The target is sporulation initiation phosphotransferase F from Anatilimnocola aggregata: MPVIDTNILLVDDDTDTCDSMSDVFMDLGYTVDTAHDGASAVELSGGHHYLLALLDYNMPGMDGLELCRRLKIMRPNIVVALITGFTSITTTGEAAEAGIRCSFLKPVDFSLLMPLVEKIVGNFVSRRSSEGANTC

The starting binder is an antibody Fv: VH: EVKLEESGGGLVQPGGSMKLSCAASGFNLRKVSMDWVRQSPEKGLEWVAEIKNKLLNYATNYAESVKGRFTISRDDSRSVVYLQMNNLKPEDTGIYYCTGEYYQYWGQGTTLTVSS VL: DIVLTQSPASLAVSLGQRATISCRASESLTQNMLQNLNWFQQKAGQPPKFLIYAGDLLASGVPARFSGSGSGTDFSLIIHPVEEDDTAVYFCQQDKKLPRTFGGGTKLEIK

Computed backbone of the complex, before any changes:
């Protein structure tokens, strides 16, 4: 099966948060998949190439750091950010060791998040344009 | 192919006005914030203004040196960004670049010369 | 305003060797674990071209011989091996705070 390119993977066990954030990104024209636990997120990543993963830290079963470790094994080039209500995790070496590149406090301030999203997704679009996208 | 094309530069006397345009193609302008950056031999690269997307209510910010004189705006339906420049000064002379997605795409620039 | 100081102002490097360009910020560019420092290349008569973001992430289409390192206030752009096409001025830029600011540039020449 061909692997599907999707801009953003959003993982949060709060379905209202996933739906709300997903709606914002899709209205702007981004492609988004959502998952509500780590197992589902890992399953999606088997069939998709994501550029950016936005992970909630505090999830039942598999927390955001363990999920990050698994995603980085599957997709070493994925950029992973935490979205968390807990500032203490963002100041420890544990997040960096797991492969987290940045973190955002809940409730998410899109003025802080969108620069990251634009850099990562824009970089992907530039690469495809630069490579002459195999649509010729 | 992403393209940003600036136009509207030229020679203008101090105190004059000029409006720059930046036509965008090859990406969805609605997704992104847009900026103007200028370049001169004396000051190098200098950020001038930004305008956020609809999600961020089209909020604008300006360098202190241009506040009150310059106005950035956008028309997402036409895929164009503008820079209205009033009360121009010799120190505004330079190449003006339109840039998007937090500096990932740049136009070729349009030159503004403010001189008597 | 955050001041970015680049060194050296100019650099001549033999083909195939290593070029290292430094950028020092007047305050830490770290926010939310992110290093808010970008690198650009500008060739004569052209606009700046995006090379590296977030301190060390390579922009699309940029050859692997470019790399970034550093954190906080001290950052480096490394080109190895240097090729003739690398003749340009290189700028660092911070996007942590408004006004966004650029370094003064480093001219690289291949001797």

The site is mostly helical and centres on target E118 and K119. Binder residues are always marked heavy or light, unmarked residues belong to the target, and numbering is sequential along each chain. At the start, CDR-H1 reaches D27, G29, Y30 and E118, CDR-H2 covers a hydrophobic patch of V24, L28, F110 and M114, and CDR-H3 lies along P115 to G122. The light chain meets the strand around R101 to S103, as well as K119 and the stretch from N123 to R127. All structures and binding outcomes here are computed, not measured.

Trial 1 makes light D95L, and the predicted interface becomes much weaker. The aspartate forms a salt bridge with K119, and with leucine in its place the binder cannot be positioned reliably. Offering a charged lysine only a hydrocarbon neighbour is a likely cause. The starting design remains the baseline.

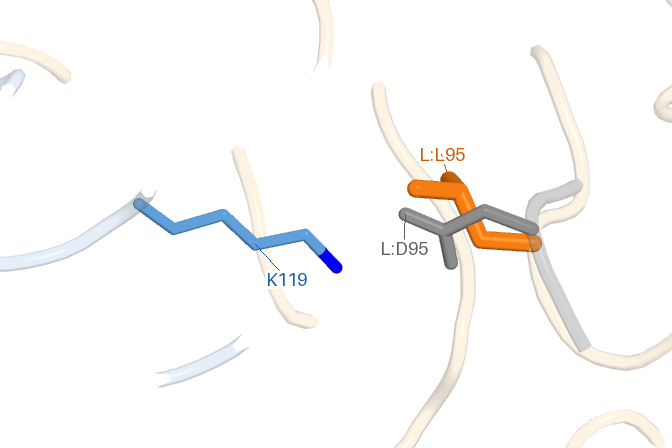
Light D95L overlaid on the earlier pose beside K119, with the old side chain gray, the new one orange and the target blue. The close-ups each come from a single predicted structure, whose polar contacts are dashed; a bond that most other predictions lack is treated as absent in the text.

Trial 2 puts light S60W on the binder, and predicted binding goes up against the baseline. This CDR-L2 serine hydrogen-bonds to N123 and the R127 backbone, whereas tryptophan rests against F124 and R127. CDR-H1 also gains contacts with G122 and N123, while heavy R30 loses its salt bridge to D27. The benefit could come from the ring's broad surface or from this wider rearrangement. The change is carried forward.

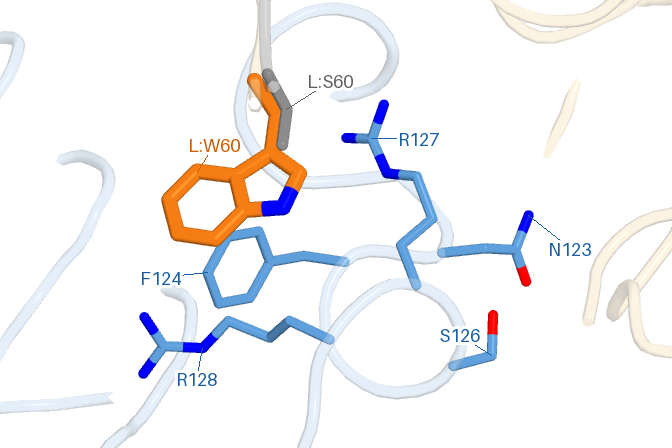
Light S60W with N123, F124, S126 and R127.

Trial 3 combines heavy E101F and heavy Y103F with the reversion light W60S, and predicted affinity increases. In CDR-H3, heavy 101 exchanges hydrogen bonds to N123 for packing against E118, V121 and G122. Heavy 103 has no lasting target contact in either form, and the restored serine again bonds to N123 and R127. A nonpolar side chain may suit this helix face better than glutamate, but the two heavy changes are not separated. This design becomes the baseline.

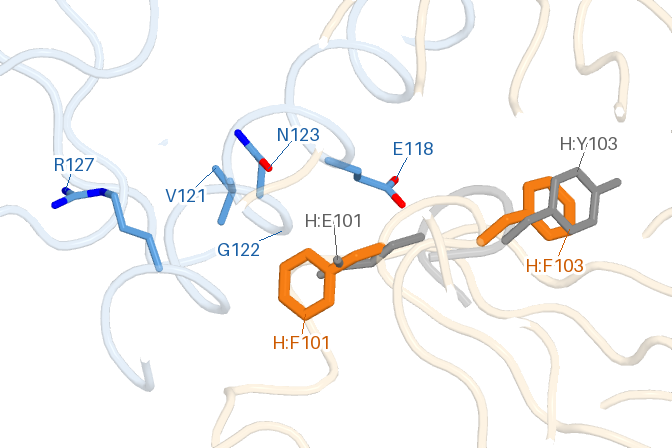
Heavy E101F and heavy Y103F with E118, V121, G122 and N123.

Trial 4 introduces heavy K31A, which is expected to leave binding intact. This CDR-H1 lysine lies against G29 and Y30, and its backbone hydrogen-bonds to Y30. Alanine keeps that bond and touches L28 and Y30, so the long, charged side chain appears dispensable. The baseline stands.

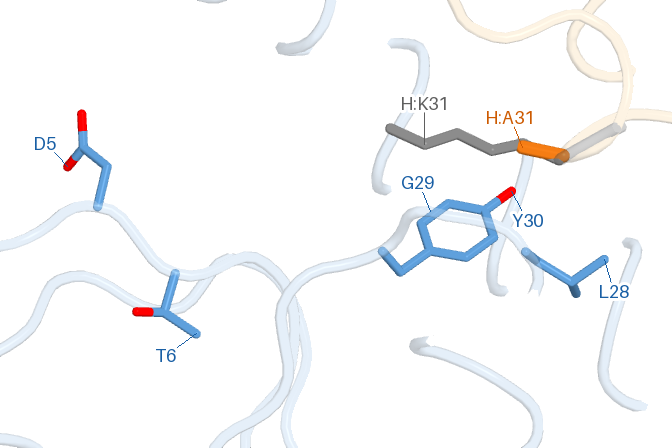
Heavy K31A beside L28, G29 and Y30.

Trial 5 joins heavy K31A to light N38E and light D95S, and the modelled interface becomes neither stronger nor weaker. Light 38, in CDR-L1, goes from grazing K119 to forming a salt bridge with it, while light 95, in CDR-L3, trades its salt bridge for a hydrogen bond. The alanine still holds Y30. It seems that the acidic partner of K119 can move if the surroundings stay polar. None of these changes is kept.

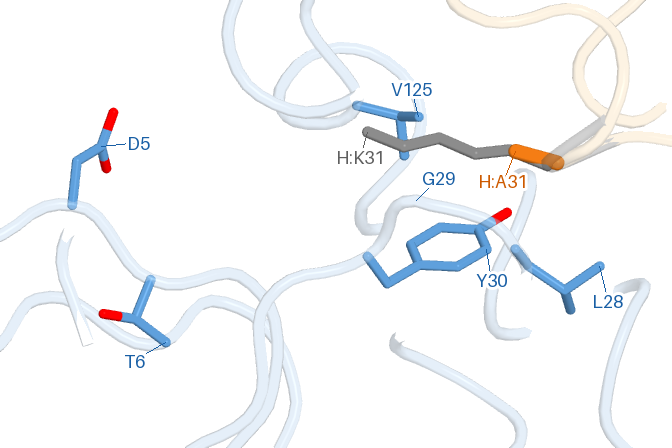
Heavy K31A with L28, G29, Y30 and V125.

Trial 6 makes heavy F101A, with predicted binding flat against the baseline. The ring's packing on E118, V121 and G122 gives way to marginal contact with E118 and K119, and heavy Q104 gains a hydrogen bond to the E118 backbone. The gain in trial 3 may therefore owe less to this ring than to removing the glutamate or to heavy Y103F. The baseline keeps its phenylalanine.

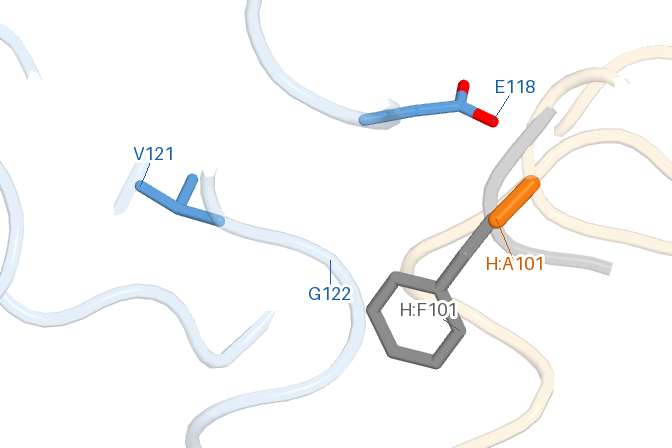
Heavy F101A beside E118, V121 and G122.

In trial 7, following heavy L56F, computed affinity is maintained. The CDR-H2 leucine contacts F110 and S111, and phenylalanine reaches M114 as well. The hydrophobic patch apparently has room for a ring here but offers little reward for it. The change is not adopted.

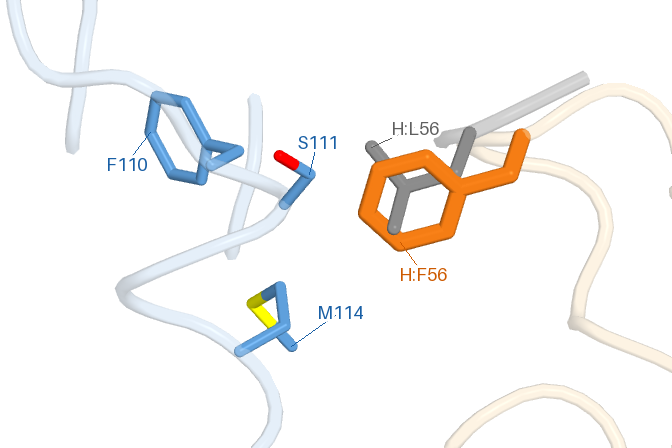
Heavy L56F with F110, S111 and M114.

Trial 8 introduces heavy K31A and heavy F101A together, which is predicted to leave binding about where it is. The backbone bond to Y30 survives, while heavy 101 gives up its packing and only brushes E118. Heavy Q104 shifts from G122 and N123 toward the E118 backbone. Both large side chains can apparently be spared at once, and the baseline is unchanged.

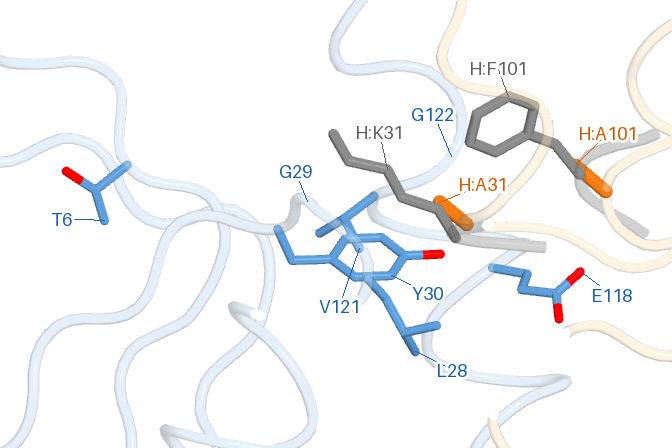
Heavy K31A and heavy F101A with G29, Y30, E118, V121 and G122.

Under heavy K31A and heavy L56F, in trial 9, the predicted interface is no stronger and no weaker. Alanine loses the lysine's contact with G29 but retains Y30, and phenylalanine again adds M114. Two changes that are neutral separately remain so together, and neither is carried forward.

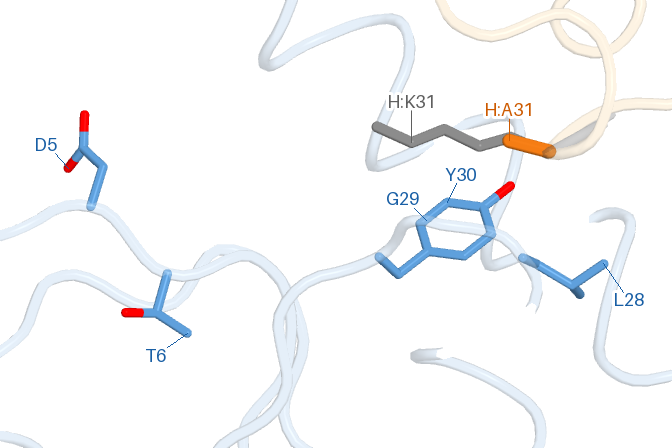
Heavy K31A with D5, T6, L28, G29 and Y30.

Trial 10 places heavy L55Y on the binder, and predicted binding goes down. This CDR-H2 leucine sits against V24, L28, F110 and M114, and tyrosine loses M114. Heavy N53 gains a hydrogen bond to E118 and heavy K54 a salt bridge to D27, but heavy K31 loses its backbone bond to Y30 and heavy V32 comes off E118. The larger, more polar ring probably fits the patch poorly and displaces CDR-H1. Leucine stays.

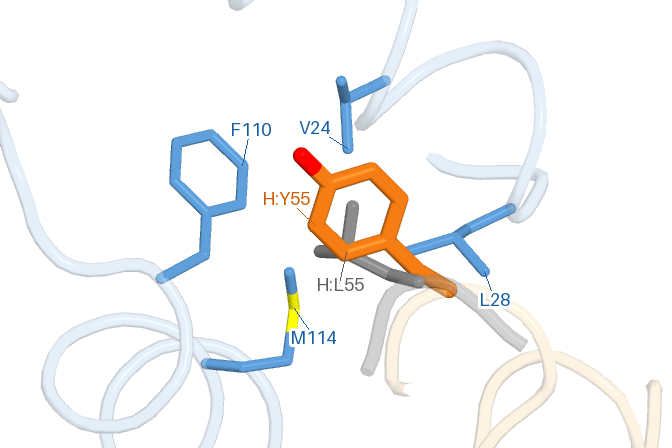
Heavy L55Y with V24, L28, F110 and M114.

In trial 11, following heavy K31Y, predicted affinity decreases sharply. Tyrosine lies against D27 and L28 and hydrogen-bonds to the D27 backbone, abandoning the lysine's contacts with G29 and Y30. Heavy V32 also loses E118. Since alanine is tolerated, the likely problem is bulk that moves the loop, rather than the lost charge. The baseline keeps lysine.

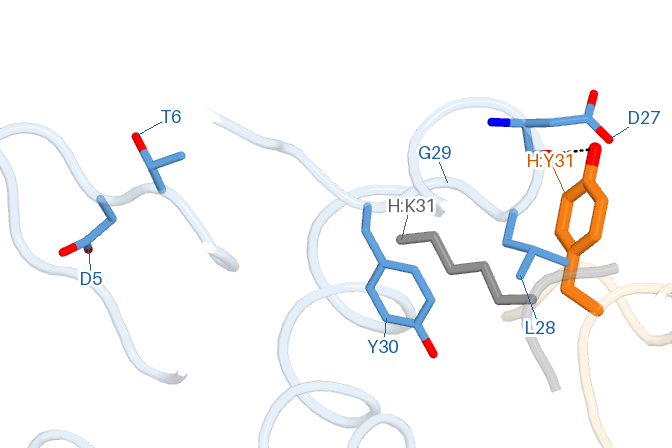
Heavy K31Y beside D27, L28, G29 and Y30.

Trial 12 introduces heavy S33T with heavy L56F, which leaves modelled binding intact. Like serine, threonine hydrogen-bonds to E118 through both backbone and side chain, so the shared hydroxyl plausibly explains the tolerance. Phenylalanine adds its usual contact with M114. Neither change is kept.

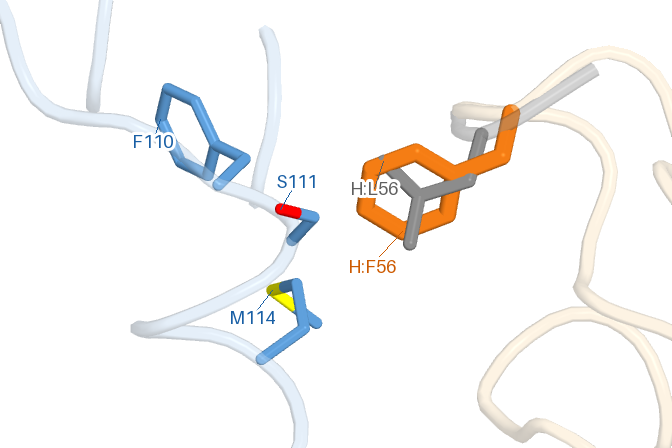
Heavy L56F beside F110, S111 and M114.

Trial 13 combines heavy L56F, heavy F101Q and light T30V, and the predicted interface becomes weaker. Glutamine keeps E118 and G122, loses V121 and bonds to the E118 backbone, while heavy S33 loses its side-chain bond to E118. Heavy F56 again reaches M114, and light 30, in CDR-L1, makes no consistent contact before or after. Heavy L56F is neutral alone, so a polar residue disturbing the arrangement at E118 is one possible cause, though light T30V cannot be excluded. The baseline stands.

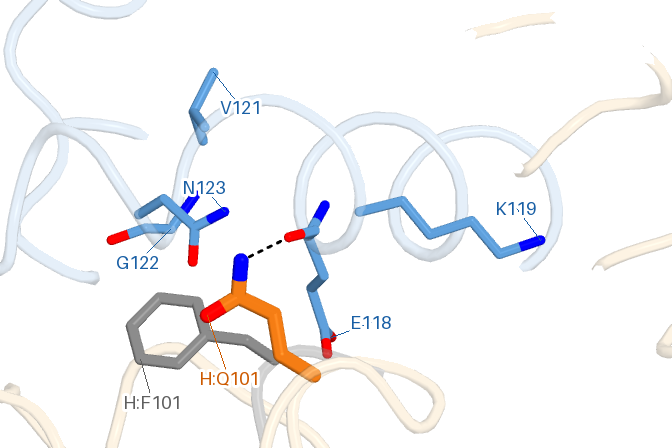
Heavy F101Q with E118, K119, V121, G122 and N123.

Trial 14 pairs heavy Q104L with light Y53I, and predicted binding goes up against the baseline. The CDR-H3 glutamine hydrogen-bonds to the backbones of K119 and N123, whereas leucine packs against G122 and N123. At light 53, a framework position, tyrosine's contacts with K119 and I120 give way to isoleucine's contact with N123. Aliphatic side chains may fit well around this part of the helix, but neither change can be credited alone. Both are kept.

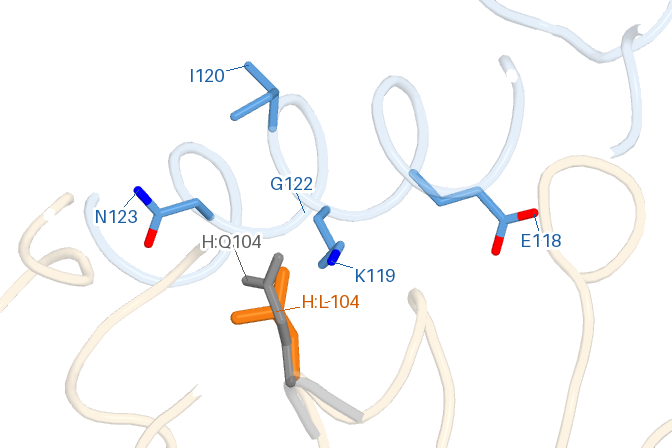
Heavy Q104L with K119, I120, G122 and N123.

The best design carries heavy E101F, heavy Y103F, heavy Q104L and light Y53I, and is predicted to bind far better than the start: VH: EVKLEESGGGLVQPGGSMKLSCAASGFNLRKVSMDWVRQSPEKGLEWVAEIKNKLLNYATNYAESVKGRFTISRDDSRSVVYLQMNNLKPEDTGIYYCTGFYFLYWGQGTTLTVSS VL: DIVLTQSPASLAVSLGQRATISCRASESLTQNMLQNLNWFQQKAGQPPKFLIIAGDLLASGVPARFSGSGSGTDFSLIIHPVEEDDTAVYFCQQDKKLPRTFGGGTKLEIK

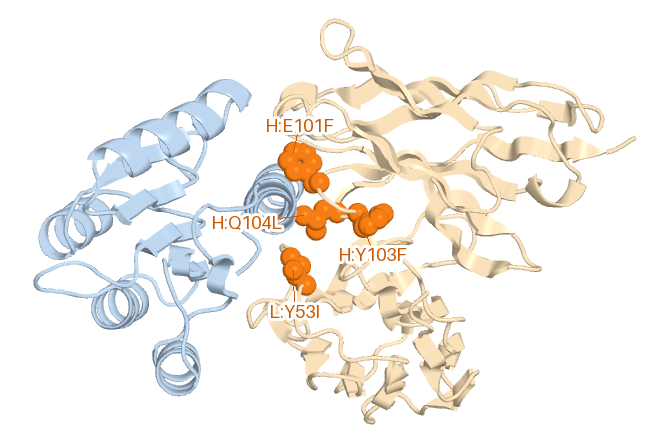
The final complex, with the target pale blue, the binder pale orange and the side chains that differ from the start as orange spheres.

The predictions favor a binder that gives the target's central charges polar partners. K119 appears to want a nearby acid, supplied by light D95 or by light E38 alongside light S95. E118 takes hydrogen bonds from serine or threonine at heavy 33, with heavy V32 and heavy Y102 packed against it. The hydrophobic patch prefers leucine to tyrosine at heavy 55 and accepts leucine or phenylalanine at heavy 56. At heavy 31, lysine and alanine both preserve the backbone bond to Y30. Along the strand, light N32 pairs with the S103 backbone, light M33 and light L34 provide packing, and light D56 forms a salt bridge with R101, though no trial varies these.

Toward G122 and N123, the predictions favor nonpolar side chains: phenylalanine or alanine at heavy 101, tried alongside heavy F103, and leucine at heavy 104 together with isoleucine at light 53. Light 60 can stay serine, although tryptophan helps in the starting design. The changes to avoid are leucine at light 95, tyrosine at heavy 31 or heavy 55 and, less certainly, a polar residue at heavy 101.